Target: Excinuclease ABC subunit C from Rhodohalobacter, possibly one domain of it: MKYYLYILQSKVKETYYVGMSNDPDRRLHFHNTDNRKAHTSRYRPWKIAYSHPLESKKEAIAAESKVKSWKSKKMIRLLIEDVINIEDYL

Starting binder, an antibody Fv with heavy chain (HC) and light chain (LC), each numbered sequentially: VH: QVQLVESGGGLVQPGRSLRLSCAASGFEFDDSAMHWVRQVPGKGLEWVSGISRSGSYTVYADFVKGRFTIARDNAKNSLFLQMNSLRAEDTALYYCAKPPAPPPFGSWYSAVWGQGTTVTVSS VL: AIQMTQSPSSLSASVGDRVTITCRTSQTVRRRLNWYQQKPGKAPKLLIYDANNLQSGVPSRFSGSGYGTDFTLTISSLQPEDFATYFCQQRDRRYIAFGQGTKVEIK

The predicted pose of the binder on its target:
Amino acid sequence: MKYYLYILQSKVKETYYVGMSNDPDRRLHFHNTDNRKAHTSRYRPWKIAYSHPLESKKEAIAAESKVKSWKSKKMIRLLIEDVINIEDYL
Amino acid sequence: QVQLVESGGGLVQPGRSLRLSCAASGFEFDDSAMHWVRQVPGKGLEWVSGISRSGSYTVYADFVKGRFTIARDNAKNSLFLQMNSLRAEDTALYYCAKPPAPPPFGSWYSAVWGQGTTVTVSS
Amino acid sequence: AIQMTQSPSSLSASVGDRVTITCRTSQTVRRRLNWYQQKPGKAPKLLIYDANNLQSGVPSRFSGSGYGTDFTLTISSLQPEDFATYFCQQRDRRYIAFGQGTKVEIK
Repeated sequence: MKYYLYILQSKVKETYYVGMSNDPDRRLHFHNTDNRKAHTSRYRPWKIAYSHPLESKKEAIAAESKVKSWKSKKMIRLLIEDVINIEDYL
Repeated sequence: QVQLVESGGGLVQPGRSLRLSCAASGFEFDDSAMHWVRQVPGKGLEWVSGISRSGSYTVYADFVKGRFTIARDNAKNSLFLQMNSLRAEDTALYYCAKPPAPPPFGSWYSAVWGQGTTVTVSS
Repeated sequence: AIQMTQSPSSLSASVGDRVTITCRTSQTVRRRLNWYQQKPGKAPKLLIYDANNLQSGVPSRFSGSGYGTDFTLTISSLQPEDFATYFCQQRDRRYIAFGQGTKVEIK
């Protein structure tokens, strides 16, 4: 089973949601349609801007944590543009 | 069908300039990084330069640094290589290519190479 | 700069043979190594990406392995259309390079 680091980008503001999943499409649908008050509902709609397959769930969790730790839109843009590879930071 | 068509090659003297073009079709050009790769007689394949999907980030092999400039025009689905201060060792068949990047989510591209355009640098 | 060394530079083999080609890098590239096939007068064709992933449309007799600095391309049962030159390529953004090639010839 493949696990992904994925990044959603809001269509209404430059803001990003970082996650990991075995099914990023399902997670995109959830974030666009969940009726609860959540950070992600404020900036709907979302699109998948980046998806990077990883070899294990453990590696995907580490990748998610690493990207979140940067707290940097610039670093996220570099991932989306394929300028940097997340695997270099694991 | 995904197609990459290079043009602009020719015979030039050392020290002169040449601009290569690559016309792309059959895919979302602005969703793909692009590369130039050359095949040098006797040396095989050499990666020359790459450019990110937006054009904001470029990278060059050391042997062309300061002499070549990669650029793209996403509105025209076109990739370019400006080659200045040409040397005899730049003689090669130049390909534009889509890299074998990890597939984007929901979007799987085969690696695709053009037919190449020949550059000959000779007195 | 990362240096790439393929072994052997050439080999002769018969249809049906198992063929193994190696690629060594001077520094770790983790799994970021690809394999290409090139026939005379044709552009290179991607066979294997990221060490062990078979490209769509490539026959299952091709396989790749390795991690770090040592990588192998294997053809389990050589076919007439497999006589070609094979290149490895590392794709680290700072160290993109091709190996010098391995020519596979008919015996």

Every structure and every binding outcome in these notes was computed by a structure prediction model; none was measured.

**Mutant 1: HC Y57R / LC R30Y / LC R31S**

Three substitutions were made in the starting design. In the parent, HC Y57, in CDR-H2, lay against target residues L78, E81 and V83. LC R30 and R31 sit side by side in CDR-L1. R30 formed a salt bridge with target E59, while R31 paired with E55 and E87 and also rested on E55.

All told, the triple mutant was predicted to bind the target more weakly, and the parent stayed as it was. The model gave no reliable placement for any of the three new side chains, so their contacts can't be described. One likely factor is charge: the light chain lost two arginines that had faced acidic target residues. The three effects can't be separated here.

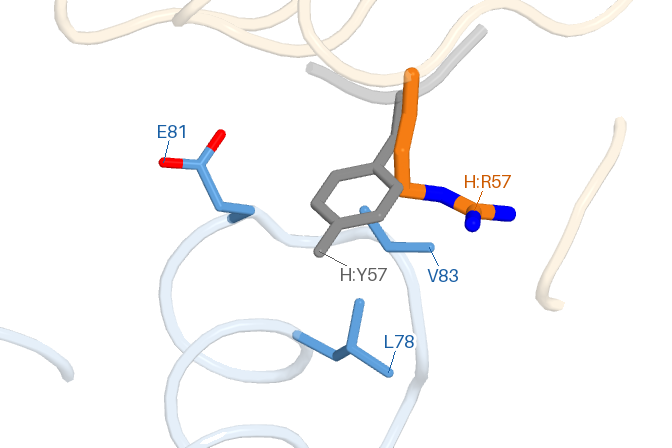
HC Y57R, with the old side chain in gray, the new one in orange and target residues L78, E81 and V83 in blue. These views use one predicted model apiece and draw its polar contacts as dashes; a bond that most other predictions lack is treated as absent in the text.

**Mutant 2: HC R53Q / HC A101G**

HC R53, in CDR-H2, used its side chain to hydrogen-bond the backbone of target I80 and also packed against that residue. HC A101, in CDR-H3, had no steady contact with the target.

What R53Q/A101G did, basically, was leave predicted binding about as it was, so neither substitution was carried forward. Q53 kept the hydrogen bond to the I80 backbone but lost the packing, and G101 still touched nothing steadily. The pose shifted somewhat. Glutamine is polar like arginine, which probably let it keep the hydrogen bond without the charge.

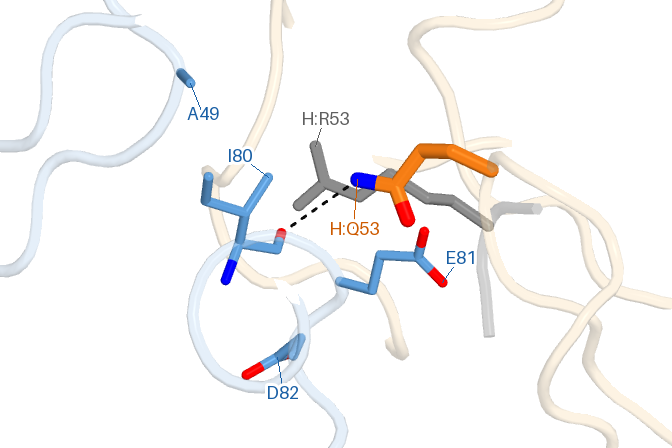
HC R53Q near target residues A49, I80, E81 and D82.

**Mutant 3: HC R53Q / LC R31M**

The parent was still the starting design. HC R53 again bonded to the I80 backbone and packed on I80. LC R31 again formed salt bridges with target E55 and E87 and leaned on E55.

Flag on R53Q/R31M: a possible no-op for affinity, by prediction, and the parent was kept. Q53 now made only slight contact with I80 and E81. M31 gave up both salt bridges but lay against K2, P53 and E55. The pose shifted, and two new hydrogen bonds to target K2 appeared, one from the backbone of LC D50 and one from LC N52. Methionine's greasy, uncharged side chain suits contact with a proline, so the new packing may have offset the lost charge pairs.

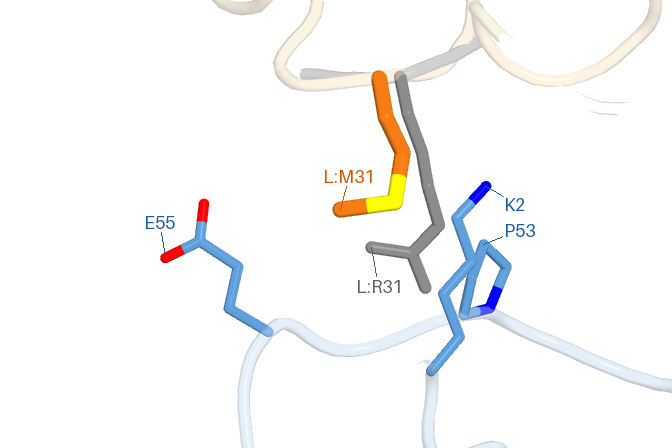
LC R31M near target residues K2, P53 and E55.

**Mutant 4: LC R31M / LC D92Y**

R31M was tried again, this time beside a change in CDR-L3. LC R31 had the same contacts as before, with E55 and E87. LC D92 had no steady target contact.

Applied to the parent, R31M/D92Y was predicted to favor binding, and both substitutions were carried forward. M31 packed against E55 only, and Y92 made no steady contact. Elsewhere, LC R32 gained a hydrogen bond to the backbone of target P53, and LC R91 gained a salt bridge with D82. D92Y also removed a negative charge from a loop facing an acidic stretch of target, which may have helped. The pair was tested together, so neither substitution can claim the gain.

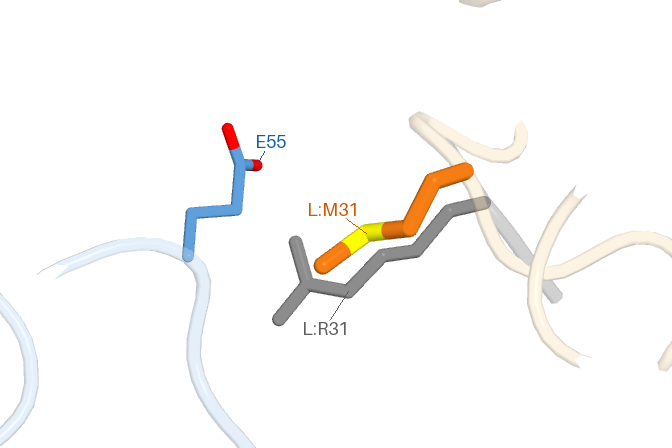
LC R31M near target residue E55.

**Mutant 5: HC S52N / HC Y57S**

Both positions are in CDR-H2. In the new parent, HC S52 hydrogen-bonded to target E81 and packed against it. HC Y57 covered L78, E81 and V83.

In the model, S52N/Y57S rendered the binder far less sticky toward the target, and the parent was retained. Neither new side chain could be placed with confidence. Serine is much smaller than tyrosine and has no aromatic ring, so loss of the Y57 packing is a reasonable suspect. S52N changed at the same time, however, and may share the blame.

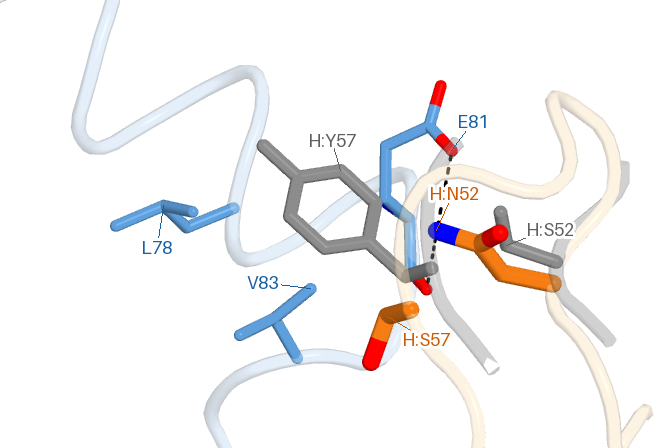
HC S52N and HC Y57S near target residues L78, E81 and V83.

**Mutant 6: HC R53K / HC Y57R**

HC R53 now hydrogen-bonded through its side chain to the backbones of both A49 and I80, and packed on I80. HC Y57 still covered L78, E81 and V83.

All told, the R53K/Y57R mutant was predicted to bind the target much more weakly, and the parent stood. Again the model offered no trustworthy position for either new residue. R53K preserved the positive charge, while Y57R replaced an aromatic ring with a flexible charged chain. Losing the ring is the likelier problem, though this pair doesn't prove it.

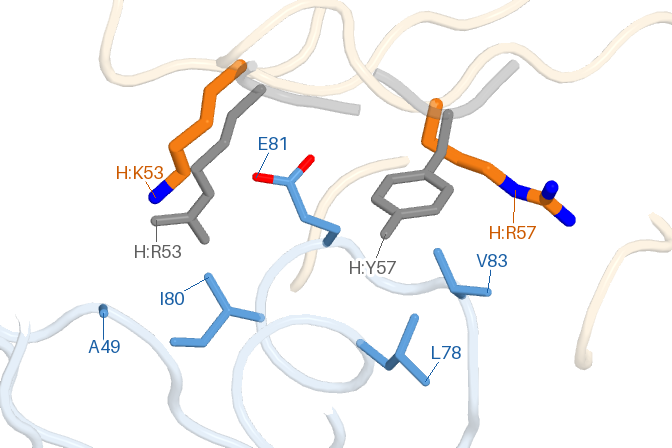
HC Y57R and HC R53K near target residues A49, L78, I80, E81 and V83.

**Mutant 7: HC R53Q / HC Y109G / LC R91K**

HC R53 had the contacts just described. HC Y109, in CDR-H3, had no steady target contact. LC R91, in CDR-L3, formed a salt bridge with target D82 and hydrogen-bonded to its backbone.

What R53Q/Y109G/R91K did, basically, was boost predicted binding, and all three substitutions were carried forward. Q53 kept its hydrogen bond to the I80 backbone and packed on E81. K91 kept the salt bridge with D82, as its positive charge would suggest. G109 touched nothing steadily. The pose shifted: the backbone of HC S54 gained a hydrogen bond to E81, HC P102 reached S51, and LC M31 reached K2, while LC R32 lost its contacts with the P53 backbone and E87. The gain belongs to the set, not to any one change.

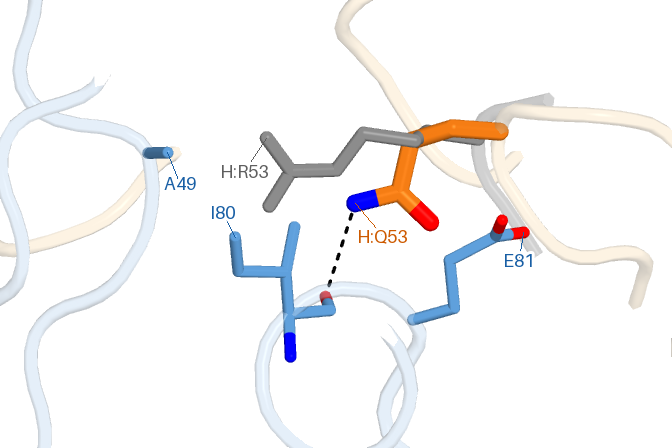
HC R53Q near target residues A49, I80 and E81.

**Mutant 8: HC F105N / LC R32W**

HC F105, in CDR-H3, packed against target D25 and I48. LC R32, in CDR-L1, hydrogen-bonded to H52 and lay against P53.

Flag on F105N/R32W: a possible large affinity loss, by prediction. The parent was unchanged. N105 had no steady contact. W32 packed on P53 and E87 and hydrogen-bonded to E87, but the bond to H52 was gone. HC P103 also lost S51, and LC M31 lost K2 and P53. Tryptophan is bulky and uncharged, so it may have disturbed the neighboring light-chain contacts, but the loss of F105 is tangled up in the same result.

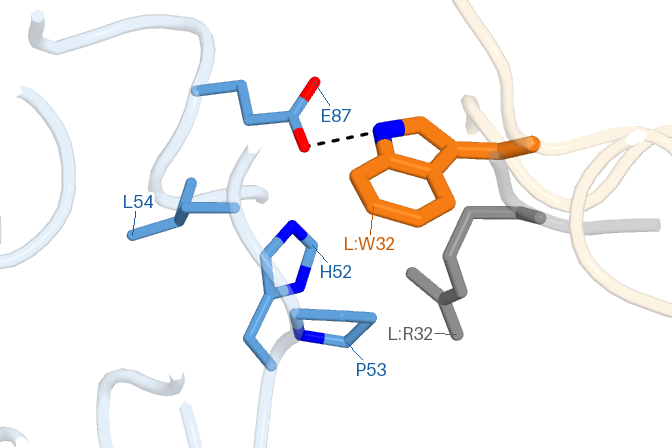
LC R32W near target residues H52, P53, L54 and E87.

**Mutant 9: HC S52K / LC R94Q**

HC S52 hydrogen-bonded to target E81 and packed on it. LC R94, in CDR-L3, packed against D82.

Applied to the parent, S52K/R94Q was predicted to disfavor binding strongly, and it was dropped. K52 still packed on E81 but no longer hydrogen-bonded to it. Q94 moved its contact to V83, and LC N53 lost a hydrogen bond to Y4. A positive charge near E81 might sound helpful, yet lysine is far larger than serine and may simply not have fitted. R94Q, which removed a charge near D82, could also have contributed.

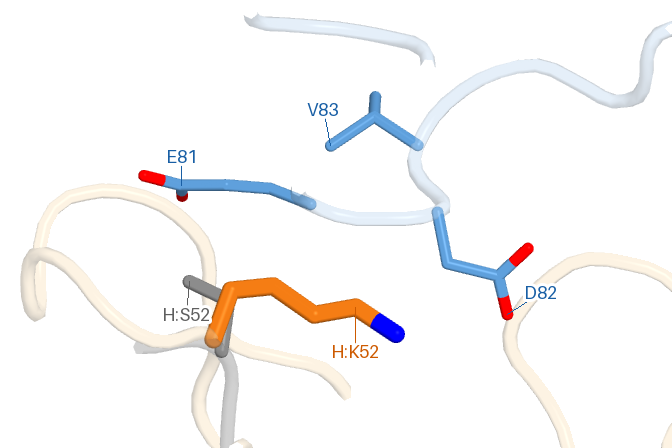
HC S52K near target residues E81, D82 and V83.

**Mutant 10: HC A33I / HC F105G**

HC A33, in CDR-H1, had no steady target contact. HC F105 packed on D25 and I48, as before.

In the model, A33I/F105G rendered the binder stickier toward the target, and both substitutions were carried forward. I33 now packed against D82, which its larger side chain probably made possible. G105 touched nothing steadily, but HC P103 shifted from S51 to D25 and I48, the same two residues F105 had covered. At least in this pairing, then, the phenylalanine was not essential.

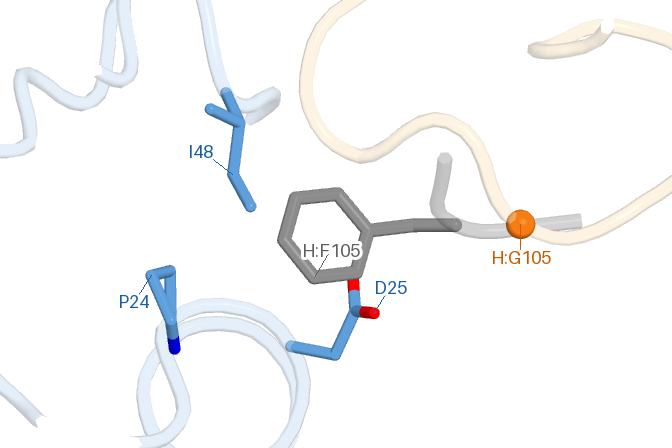
HC F105G near target residues P24, D25 and I48.

**Mutant 11: HC Y57W / LC K91D**

HC Y57 packed on L78, E81 and V83. LC K91 held its salt bridge with D82.

All told, the Y57W/K91D mutant was predicted to bind the target more weakly, and the parent stayed. W57 hydrogen-bonded to the E81 backbone and packed on D82 and V83, but L78 was no longer covered. D91 had no steady contact. Contacts from HC I33 to D82, S52 to E81 and P102 to Y50 were also lost, against new hydrogen bonds from HC S56 to E81 and between the backbones of HC G106 and S51. The clearest fault is charge: aspartate can't form a salt bridge with the acidic D82. How much the tryptophan mattered is open.

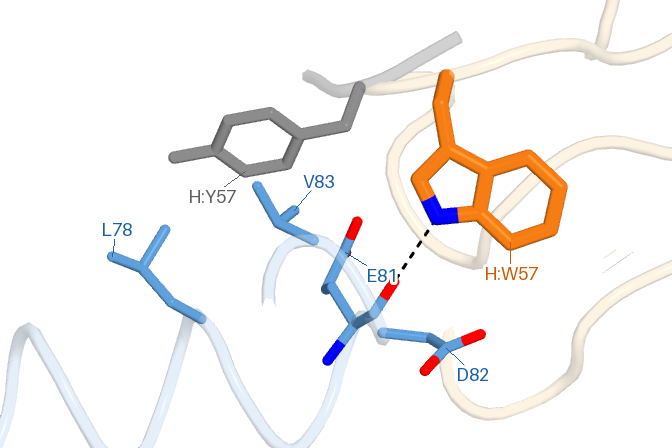
HC Y57W near target residues L78, E81, D82 and V83.

**Mutant 12: HC P102L / LC R32F / LC R94Y**

HC P102, in CDR-H3, packed on target Y50 and S51. LC R32 hydrogen-bonded to H52. LC R94 hydrogen-bonded to the D82 backbone and packed on D82 and V83.

What P102L/R32F/R94Y did, basically, was sharply reduce predicted binding, so the parent was kept. L102 held on to S51 only. F32 packed on H52, P53 and E87 without the hydrogen bond. Y94 bonded to the backbones of V83 and N85 and packed on V83 and I84, leaving D82. Two arginines were lost beside an acidic surface, which plausibly hurt, although new contacts did form and P102L may have added to the damage.

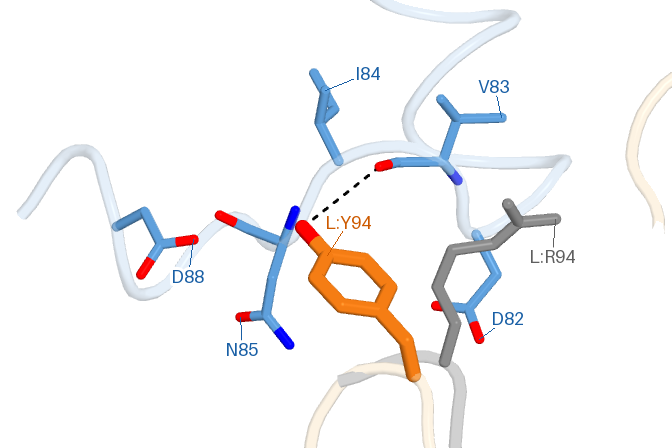
LC R94Y near target residues D82, V83, I84, N85 and D88.

**Mutant 13: HC S52R / LC N52L**

These two positions share a number but sit on different chains. HC S52 hydrogen-bonded to E81 and packed on it. LC N52, in CDR-L2, hydrogen-bonded to target K2.

Flag on HC S52R/LC N52L: a possible large affinity loss, by prediction, with no change to the parent. R52 formed a salt bridge with D82, bonded to the E81 backbone and packed on both residues. L52 on the light chain had no steady contact, since leucine can't hydrogen-bond to K2 through its side chain. HC I33 lost D82 and LC M31 lost L54. Arginine's bulk may have cost more than its salt bridge returned.

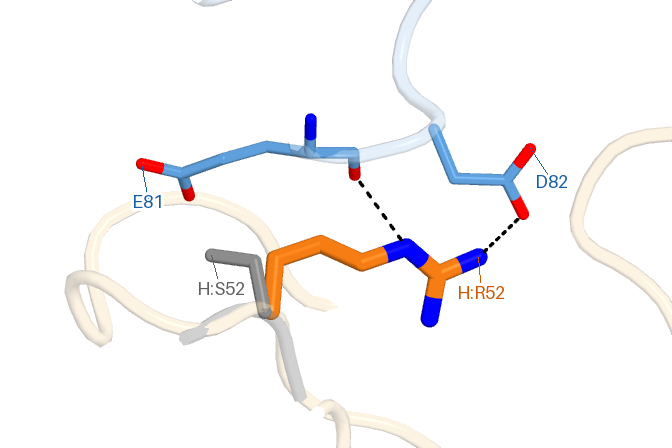
HC S52R near target residues E81 and D82.

**Mutant 14: HC S56L / LC N53S**

HC S56, in CDR-H2, had no steady target contact. LC N53, in CDR-L2, made only marginal contact with K2 and Y4.

Applied to the parent, S56L/N53S was predicted to favor binding, and both substitutions were carried forward. S53 formed a hydrogen bond to K2, a plausible source of improvement for a small polar side chain. L56 still had no steady contact, so the contacts don't show whether it contributed.

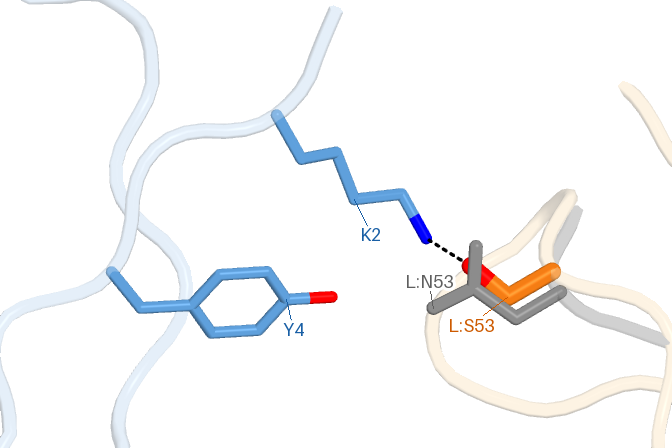
LC N53S near target residues K2 and Y4.

**Mutant 15: HC S107G / LC I96L**

HC S107, in CDR-H3, only grazed target D25. LC I96, in CDR-L3, had no steady contact.

In the model, S107G/I96L rendered the binder no more or less sticky toward the target, give or take, and the parent was kept. Neither G107 nor L96 made a steady contact. With so little touching the target before or after, a flat result is unsurprising.

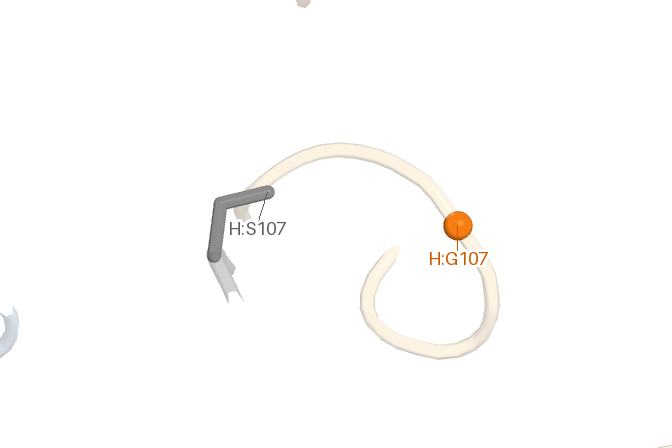
HC S107G, with no target residue close enough to be drawn.

**Mutant 16: HC S52N / HC Y57M**

HC S52 hydrogen-bonded to E81 and packed on it. HC Y57 packed on E81 and V83.

All told, the S52N/Y57M mutant was predicted to bind the target much more weakly, and the parent stood. N52 still packed on E81, but its hydrogen bond moved to the E81 backbone. M57 touched V83 alone. Methionine is greasy but not aromatic, so it may be a poor stand-in for tyrosine. As in the earlier S52N/Y57S mutant, the two positions changed together.

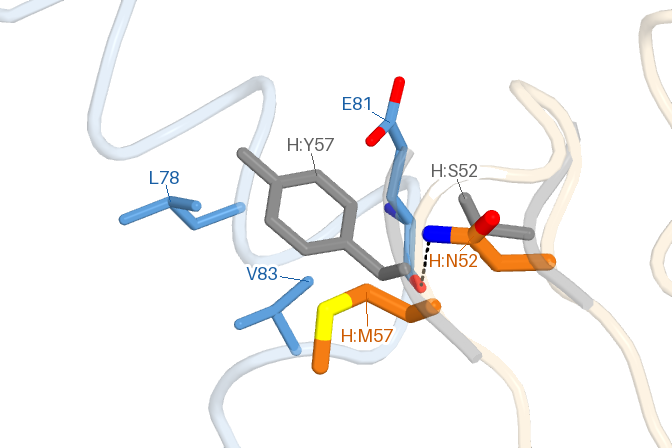
HC Y57M and HC S52N near target residues L78, E81 and V83.

**Mutant 17: HC Q53R / LC Y49T**

Q53R restored the starting residue. In the parent, HC Q53 hydrogen-bonded to the I80 backbone and packed on I80 and E81. LC Y49, a framework residue, only brushed K2.

What Q53R/Y49T did, basically, was reduce predicted binding, and the parent was retained. R53 bonded to the backbones of A49 and I80 and packed on I80, while T49 had no steady contact. LC R32 regained the P53 backbone and E87, and HC P103 reached Y4. Against that, HC D31 lost K47, LC M31 lost P53, and the LC D50 backbone lost K2. With contacts both gained and lost, the model gives no single clear reason.

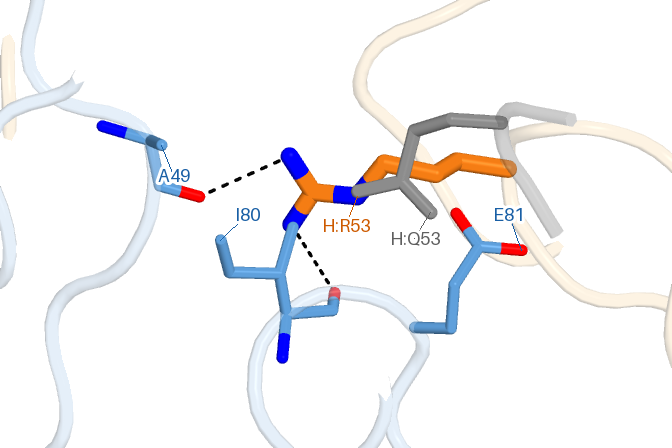
HC Q53R near target residues A49, I80 and E81.

**Mutant 18: HC S52D / HC G106E**

HC S52 hydrogen-bonded to E81 and packed on it. HC G106, in CDR-H3, came only marginally near D25.

Flag on S52D/G106E: a possible large affinity loss, by prediction, and the parent was unchanged. D52 sat close to E81 with the same negative charge, and HC S54 lost both its hydrogen bonds to E81. E106 had no steady contact. Repulsion between D52 and E81 is the likely reason, though G106E added another negative charge and can't be excluded.

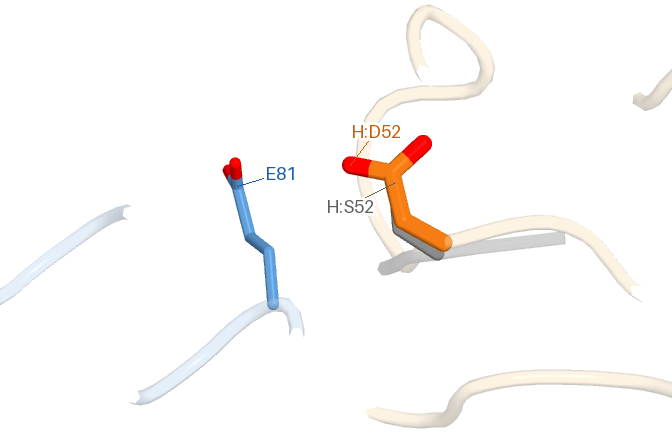
HC S52D near target residue E81.

**The best design and what this target wants**

The S56L/N53S mutant remained the best overall, and was predicted to bind far better than the start. It carries HC A33I, R53Q, S56L, F105G and Y109G, and LC R31M, N53S, R91K and D92Y: VH: QVQLVESGGGLVQPGRSLRLSCAASGFEFDDSIMHWVRQVPGKGLEWVSGISQSGLYTVYADFVKGRFTIARDNAKNSLFLQMNSLRAEDTALYYCAKPPAPPPGGSWGSAVWGQGTTVTVSS VL: AIQMTQSPSSLSASVGDRVTITCRTSQTVRMRLNWYQQKPGKAPKLLIYDANSLQSGVPSRFSGSGYGTDFTLTISSLQPEDFATYFCQQKYRRYIAFGQGTKVEIK

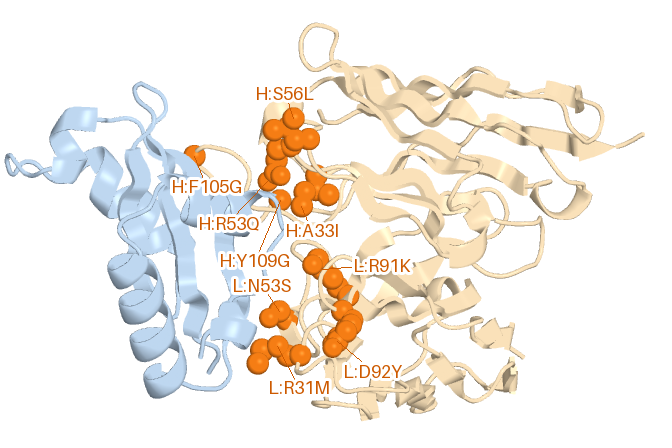
The whole final complex, with the target in pale blue, the binder in pale orange and the side chains that differ from the start as orange spheres.

The predictions favor a binder that reads the target's charges. Its surface is rich in acid (E55, E59, E81, D82, E87, D88), and the light chain answers with positive side chains. R30 and R93 pair with acids in the final model. Position 91 worked as lysine, while aspartate there came with a loss. R32 and R94 are best left as arginine, since every replacement accompanied a large loss, always in company with other changes.

At HC 52, the predictions favor a small serine bonded to E81. Asparagine, lysine, arginine and aspartate all came with large losses, though never alone. HC 57 favors tyrosine: arginine, serine, methionine and tryptophan all accompanied losses, again with partners. HC 53 tolerates a polar glutamine that reaches the I80 backbone.

Near K2, small polar side chains at LC 52 and 53 look useful. LC 31 accepts methionine, which can lie against P53 and E55. HC 33 appears to welcome a greasy isoleucine against D82, and HC 105 doesn't seem to need its aromatic ring.

What to avoid, then, is added negative charge facing the acidic patch, bulk at HC 52, and loss of the tyrosine at HC 57.